# Mutating a minibinder against an EthD domain-containing protein

A tryptophan on a helix, with phenylalanine and valine close by, marks this site on an EthD domain-containing protein from a Spirochaetota bacterium. Beyond it runs a helical surface rich in charged residues.

Target sequence: MMKVYTLHKLKKGSTMEDYKKWSPEDQRVNHEHPLVKSFEVYEVIGADKNTLPEIPLGKDAPFDVIEITEVESWEDFVKLCKDDKLEEIEKTWTEKFLDEDSLVVIAVRKI

The binder has 94 residues and faces the site mainly with its strands.

Starting binder sequence: SRLVDSVLRLVRAALADPDAPPETVTGRRDEGERALRALEASPDMRIVARLVRRFPAFGVAVVELTLESRATGRRAWVRLVEDPDDVEVRVRPS

Predicted starting complex, target first:
Amino acid sequence: MMKVYTLHKLKKGSTMEDYKKWSPEDQRVNHEHPLVKSFEVYEVIGADKNTLPEIPLGKDAPFDVIEITEVESWEDFVKLCKDDKLEEIEKTWTEKFLDEDSLVVIAVRKI
Amino acid sequence: SRLVDSVLRLVRAALADPDAPPETVTGRRDEGERALRALEASPDMRIVARLVRRFPAFGVAVVELTLESRATGRRAWVRLVEDPDDVEVRVRPS
Repeated sequence: MMKVYTLHKLKKGSTMEDYKKWSPEDQRVNHEHPLVKSFEVYEVIGADKNTLPEIPLGKDAPFDVIEITEVESWEDFVKLCKDDKLEEIEKTWTEKFLDEDSLVVIAVRKI
Repeated sequence: SRLVDSVLRLVRAALADPDAPPETVTGRRDEGERALRALEASPDMRIVARLVRRFPAFGVAVVELTLESRATGRRAWVRLVEDPDDVEVRVRPS
């Protein structure tokens, strides 16, 4: 069992309002996929630096969105990346909502 | 490179015909980077959107590009998935 965290800022010119209108379709397509054990999408509402807590929520956050995809294995994640059923959602995400320079992808395993 | 030649041909076909069917080709892992560089270097097109996800500890990379013809403004989408064994490239009109 593993999780993939996808963290990014919204593309310049897009808004969280526009993202929230689109995100339910993205979530539906992912939830319907048999290899996806869970898929959760979070708006970042704040970040805090560990030594200077004066920063208001949401202003200095390095990301706007966090997506968490749970799959059973790396093999399943690779199959998911190649799956034609997700193609249109990923294309829309990349073209309209992803600030490509902000993207961080983190794969984790429970200790 | 066979993969590089195939990818360039498929992208140009997708840029020329919005009804072209999606196509998938497979190649060696070491051809994937060369294909990406060949697309980036092609004077007839430009990259207008890019997604890069790399997991080097597992030998996996996922790269998605949206390409635009400089002559026509038509677009094509490319997905390159590298795993430990090979690289798979899918191309379609966008």

All structures and binding changes here come from computational prediction, and none was measured at the bench. Each trial mutates the template, the best binder so far, and is compared with it. A mutation is carried forward only where stated.

## Trial 1: F58Y

Problem: What does adding a hydroxyl to the binder's loop residue Phe58 do?

Solution: F58Y is predicted to be harmless but brings no gain. Either ring rests against target Trp74, and the hydroxyl finds no new partner.

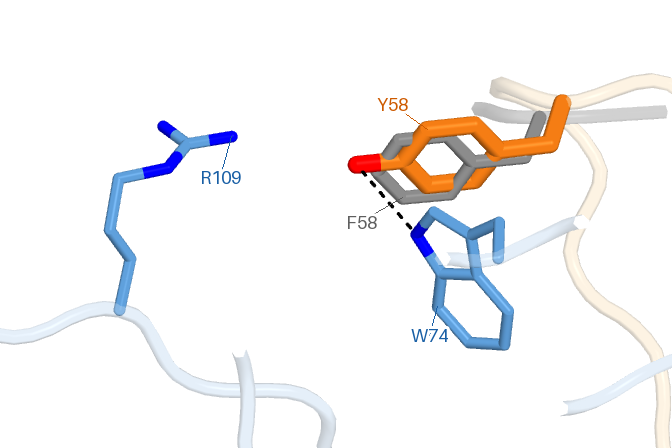
F58Y, with the old side chain gray, the new one orange, and target Trp74 and Arg109 blue. Here and below, any dashes link polar atoms that lie close in one sampled model; the text goes by what most predictions agree on, which may be fewer bonds.

## Trial 2: F58R

Problem: How does a flexible, positively charged arginine fare there?

Solution: F58R is predicted to strengthen binding and enters the template. Arginine still lies against target Trp74, and binder Arg90 gains close contact with target Asp84. These small differences do not clearly explain the benefit.

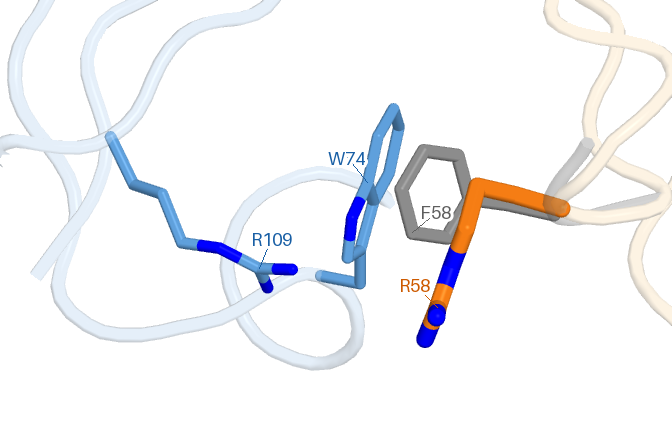
F58R beside target Trp74 and Arg109.

## Trial 3: R50Q

Problem: What happens when binder Arg50, on strand 2, becomes neutral glutamine?

Solution: The predicted effect of R50Q is negative. Its backbone still hydrogen-bonds to target Glu100, and glutamine adds packing and another hydrogen bond there. Losing a positive charge near that acid may outweigh the additions.

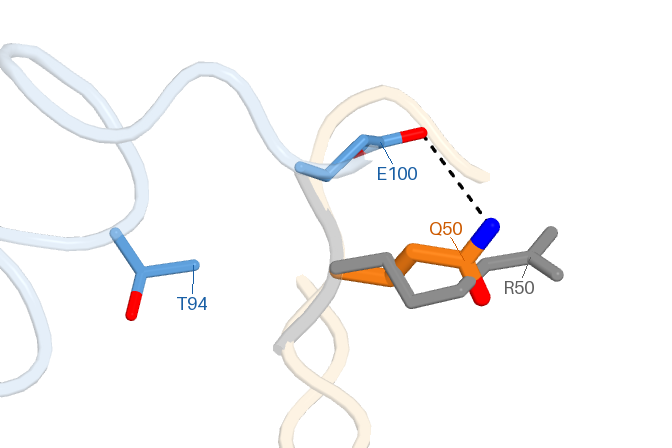
R50Q with target Thr94 and Glu100.

## Trial 4: E88Y

Problem: Does an aromatic ring suit binder position 88, on strand 5?

Solution: E88Y is computed to be unfavorable. Both side chains touch target Lys82, but tyrosine lacks the negative charge that presumably complements the lysine.

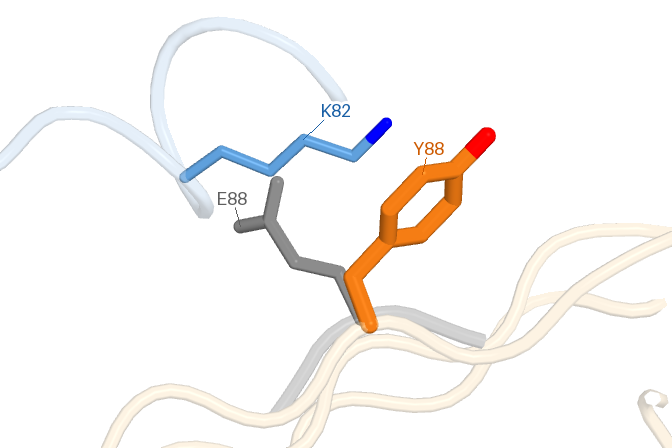
E88Y next to target Lys82.

## Trial 5: R50Y

Problem: What follows if tyrosine replaces binder Arg50?

Solution: R50Y is predicted to be very harmful. The template has a backbone hydrogen bond from here to target Glu100, whereas the variant cannot be placed reliably, leaving its contacts unknown.

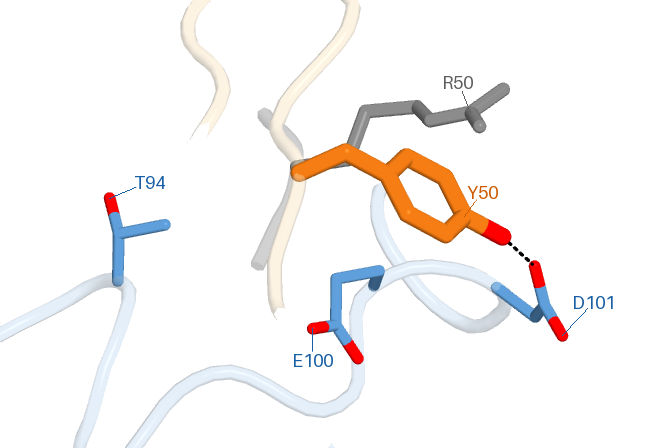
R50Y near target Thr94, Glu100 and Asp101.

## Trial 6: R90Q

Problem: How does glutamine compare with binder Arg90, on strand 5?

Solution: The R90Q variant is predicted to bind far worse. Arginine forms salt bridges with target Asp84 and Glu87, which a neutral amide cannot do. That loss is a plausible cause, although the variant's placement is uncertain.

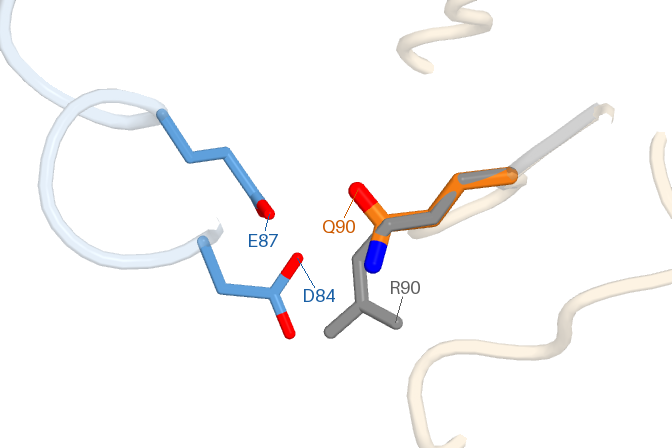
R90Q laid onto the earlier design's pose, with target Asp84 and Glu87.

## Trial 7: F55Q

Problem: What does polar glutamine do in place of binder Phe55, on strand 2?

Solution: F55Q is predicted to weaken binding sharply. Phenylalanine nestles among target Trp74, Phe77, Val105 and Ala107, a hydrophobic patch that probably suits an amide poorly. No dependable arrangement emerges for the variant.

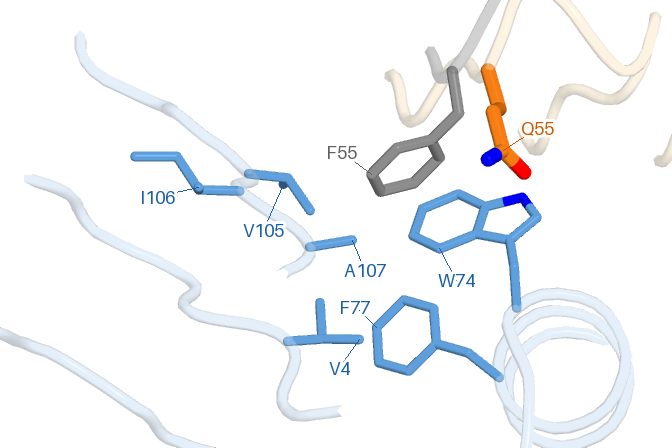
F55Q among target Trp74, Phe77, Val105 and Ala107.

## Trial 8: F55N

Problem: What about the shorter asparagine at the same position?

Solution: F55N also has a strongly negative predicted effect. The complex is again too uncertain to interpret, but removing the ring from that nonpolar patch is the likely cost.

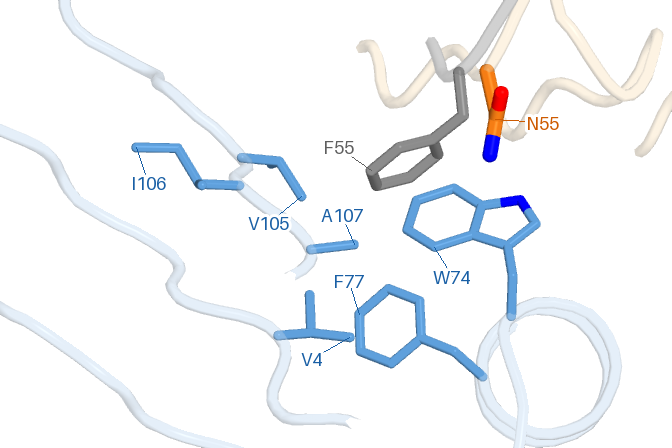
F55N with target Trp74, Phe77, Val105 and Ala107.

## Trial 9: S94R

Problem: How does the binder respond when its terminal Ser94 becomes arginine?

Solution: S94R is computed to be unfavorable. A hydrogen bond to target Glu95 becomes a salt bridge, but arginine also presses against positively charged target Lys91. Binder Ala49 loses packing with target Thr94 and Glu95, as does binder Thr66 with that glutamate. Repulsion and lost packing may outweigh the bridge.

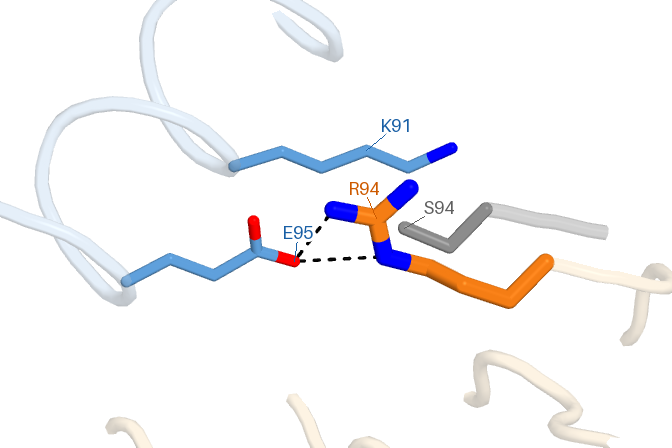
S94R beside target Lys91 and Glu95.

## Trial 10: R92Y

Problem: What results from exchanging binder Arg92, on strand 5, for tyrosine?

Solution: The predicted effect of R92Y is neutral. A salt bridge to target Glu87 gives way to a hydrogen bond, and the ring leans on target Lys91, perhaps an even trade.

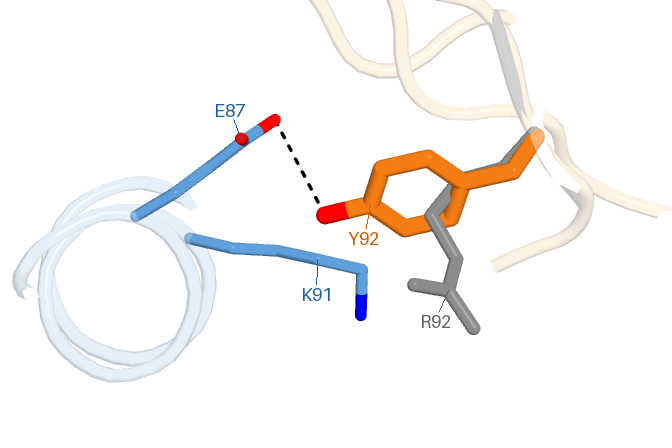
R92Y with target Glu87 and Lys91, the old binder laid onto the new pose.

## Trial 11: E88R

Problem: What does reversing the charge of binder Glu88 do?

Solution: E88R is predicted to weaken binding. Where glutamate touches target Lys82, arginine brings a like charge close, suggesting repulsion. Binder Phe55 and Val81 also lose contact with target Ala107 and Cys81, respectively.

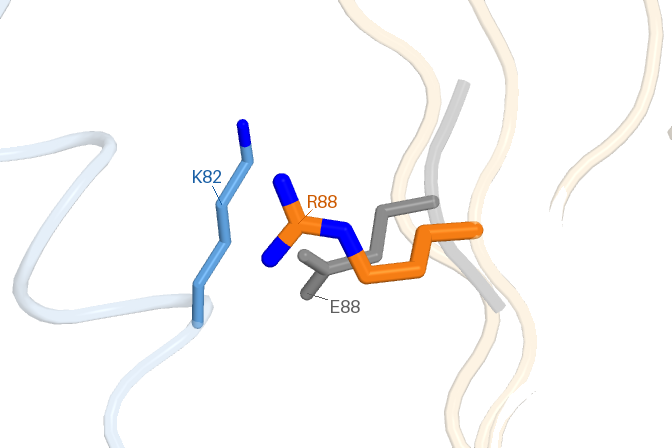
E88R near target Lys82.

## Trial 12: R50E

Problem: How does an acid fare at binder position 50?

Solution: R50E is computed to be highly unfavorable. Without a trustworthy placement, the fate of the backbone bond to target Glu100 is unknown. Every replacement tried here removes a positive charge, and this one may also repel that glutamate.

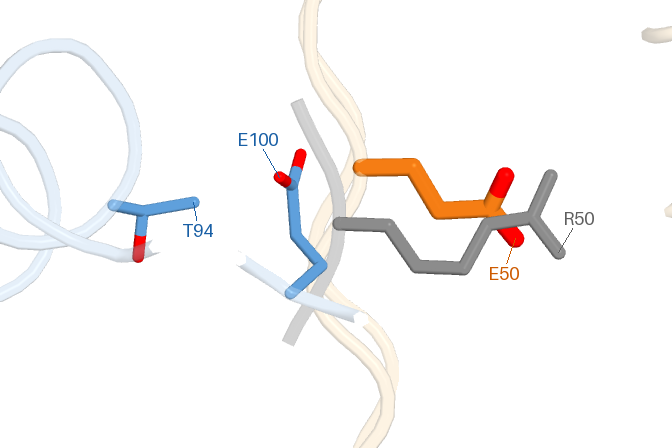
R50E with target Thr94 and Glu100.

## Trial 13: A49S

Problem: What happens when binder Ala49, on strand 2, gains a hydroxyl?

Solution: With A49S, the design is predicted to bind much worse. Alanine fits against target Thr94 and Glu95, while serine loses both and only grazes target Glu100. This spot seems to prefer a nonpolar methyl group.

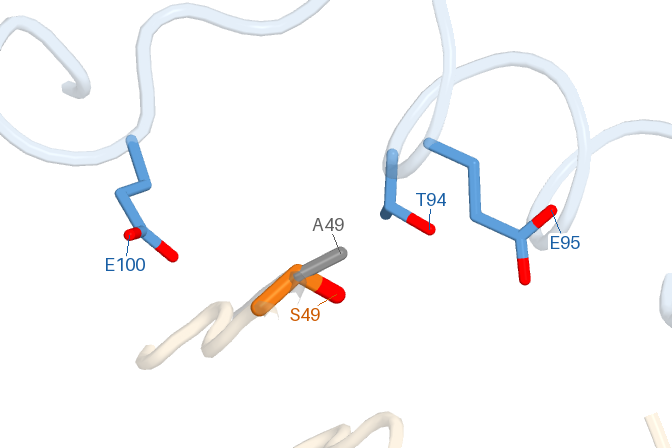
A49S near target Thr94, Glu95 and Glu100.

## Trial 14: E64L

Problem: What does leucine do in place of binder Glu64, on strand 3?

Solution: E64L is predicted to strengthen binding greatly and joins F58R in the template. The original glutamate sits against another acid, target Glu90. Leucine keeps the contact without the charge, probably relieving repulsion. Binder Asp83 also comes to touch target Val78.

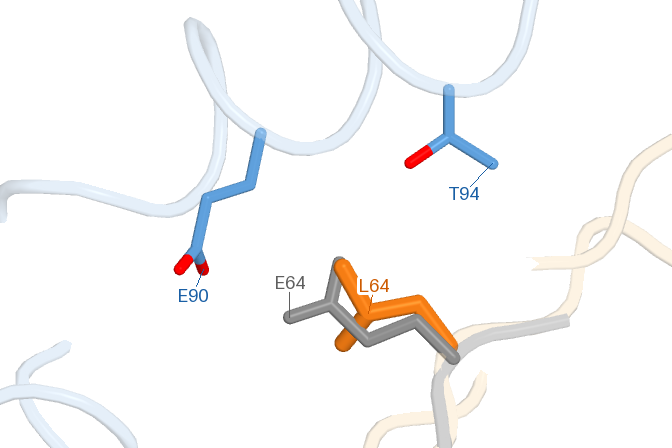
E64L beside target Glu90 and Thr94.

## Trial 15: F55Y

Problem: How does tyrosine, another aromatic residue, compare with binder Phe55?

Solution: F55Y is predicted to be very harmful. The ring still meets target Trp74, Phe77 and Val105 but loses Ala107. The nonpolar patch may have no good place for a hydroxyl.

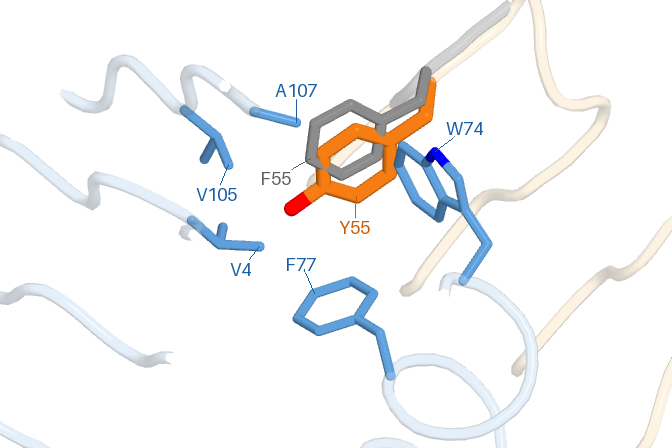
F55Y among target Trp74, Phe77, Val105 and Ala107.

## Trial 16: R53K

Problem: What changes if binder Arg53, on strand 2, becomes lysine?

Solution: R53K leaves predicted binding about the same. Both residues lie against target Trp93 and Val105, so either long, basic side chain appears to serve.

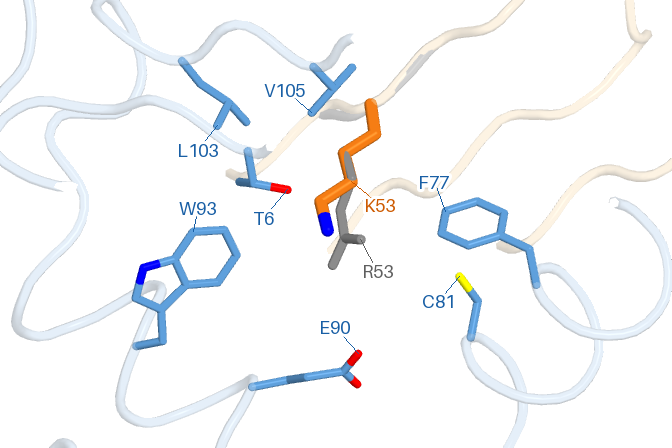
R53K with target Glu90, Trp93 and Val105.

## Trial 17: F55L

Problem: Does hydrophobic leucine suit binder position 55?

Solution: The predicted effect of F55L is strongly negative. Leucine retains target Trp74 and Phe77 but misses Val105 and Ala107, suggesting that it is too short to span the patch. A new salt bridge from binder Arg58 to target Glu75 apparently cannot compensate.

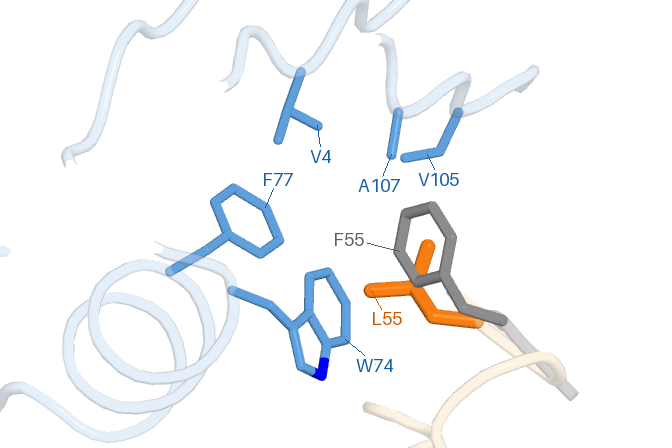
F55L near target Trp74, Phe77, Val105 and Ala107.

## Trial 18: R58S

Problem: What follows when the binder's loop residue Arg58 becomes serine?

Solution: The R58S variant is predicted to bind worse. Serine gives up target Trp74 and merely brushes Val78. Binder Phe55 shifts from target Val105 and Ala107 toward Val78 and Cys81, so a large residue in the loop may help position it.

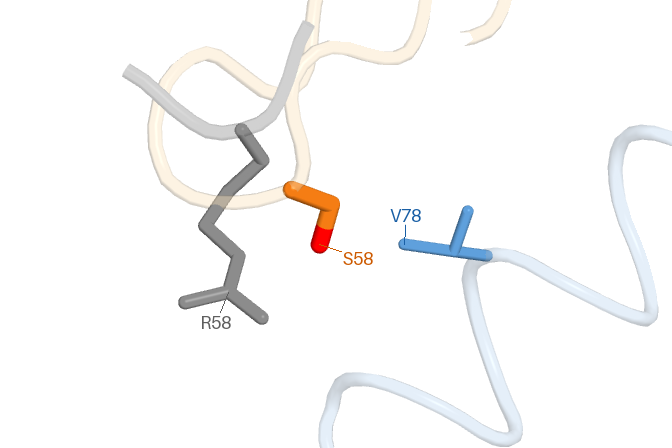
R58S with target Val78, the old binder laid onto the new pose.

## Trial 19: R79I

Problem: How does branched, nonpolar isoleucine fare in place of binder Arg79, on strand 4?

Solution: R79I is computed to be highly unfavorable. Arginine hydrogen-bonds to the backbone of target Lys82 and forms a salt bridge with target Asp84, whereas isoleucine only touches target Glu87. Binder Phe55 also leaves target Val105 and Ala107, suggesting that the polar links help align the interface.

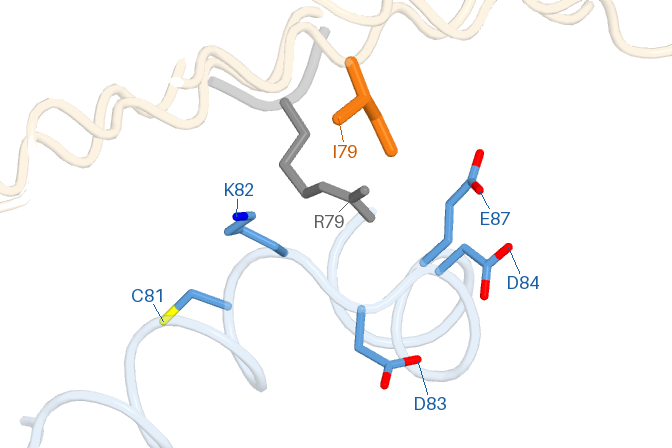
R79I beside target Lys82, Asp84 and Glu87.

## The resulting design

The best design carries F58R and E64L. It is predicted to bind far better than the starting binder, and its interface is modelled with confidence.

Final binder sequence: SRLVDSVLRLVRAALADPDAPPETVTGRRDEGERALRALEASPDMRIVARLVRRFPARGVAVVLLTLESRATGRRAWVRLVEDPDDVEVRVRPS

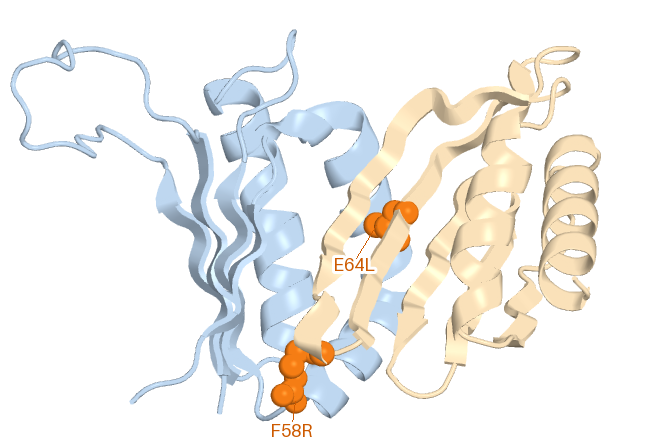
The final complex, with the target pale blue, the binder pale orange, and the F58R and E64L side chains as orange spheres.

## What this target wants

At the hydrophobic patch of target Trp74, Phe77, Val105 and Ala107, the predictions favor phenylalanine at binder position 55 over every alternative tried. Nearby, they favor arginine at binder position 58. They also prefer nonpolar side chains at two spots on the polar surface: binder Ala49 against target Thr94 and Glu95, and binder Leu64 against target Glu90.

Elsewhere, the predictions largely favor complementary charge: binder Arg79 and Arg90 at the acidic patch of target Asp84 and Glu87, and binder Glu88 beside target Lys82. Binder Arg50 is preferred too, although it shows no direct contact in the final model. Binder position 53 tolerates lysine, and 92 tolerates tyrosine.

The predictions argue against polar or smaller residues at binder position 55, serine at 49 or 58, and losing arginine at 50, 79 or 90. They also disfavor placing an acid beside target Glu90 or introducing arginine at binder position 88 or 94, close to the target's lysines.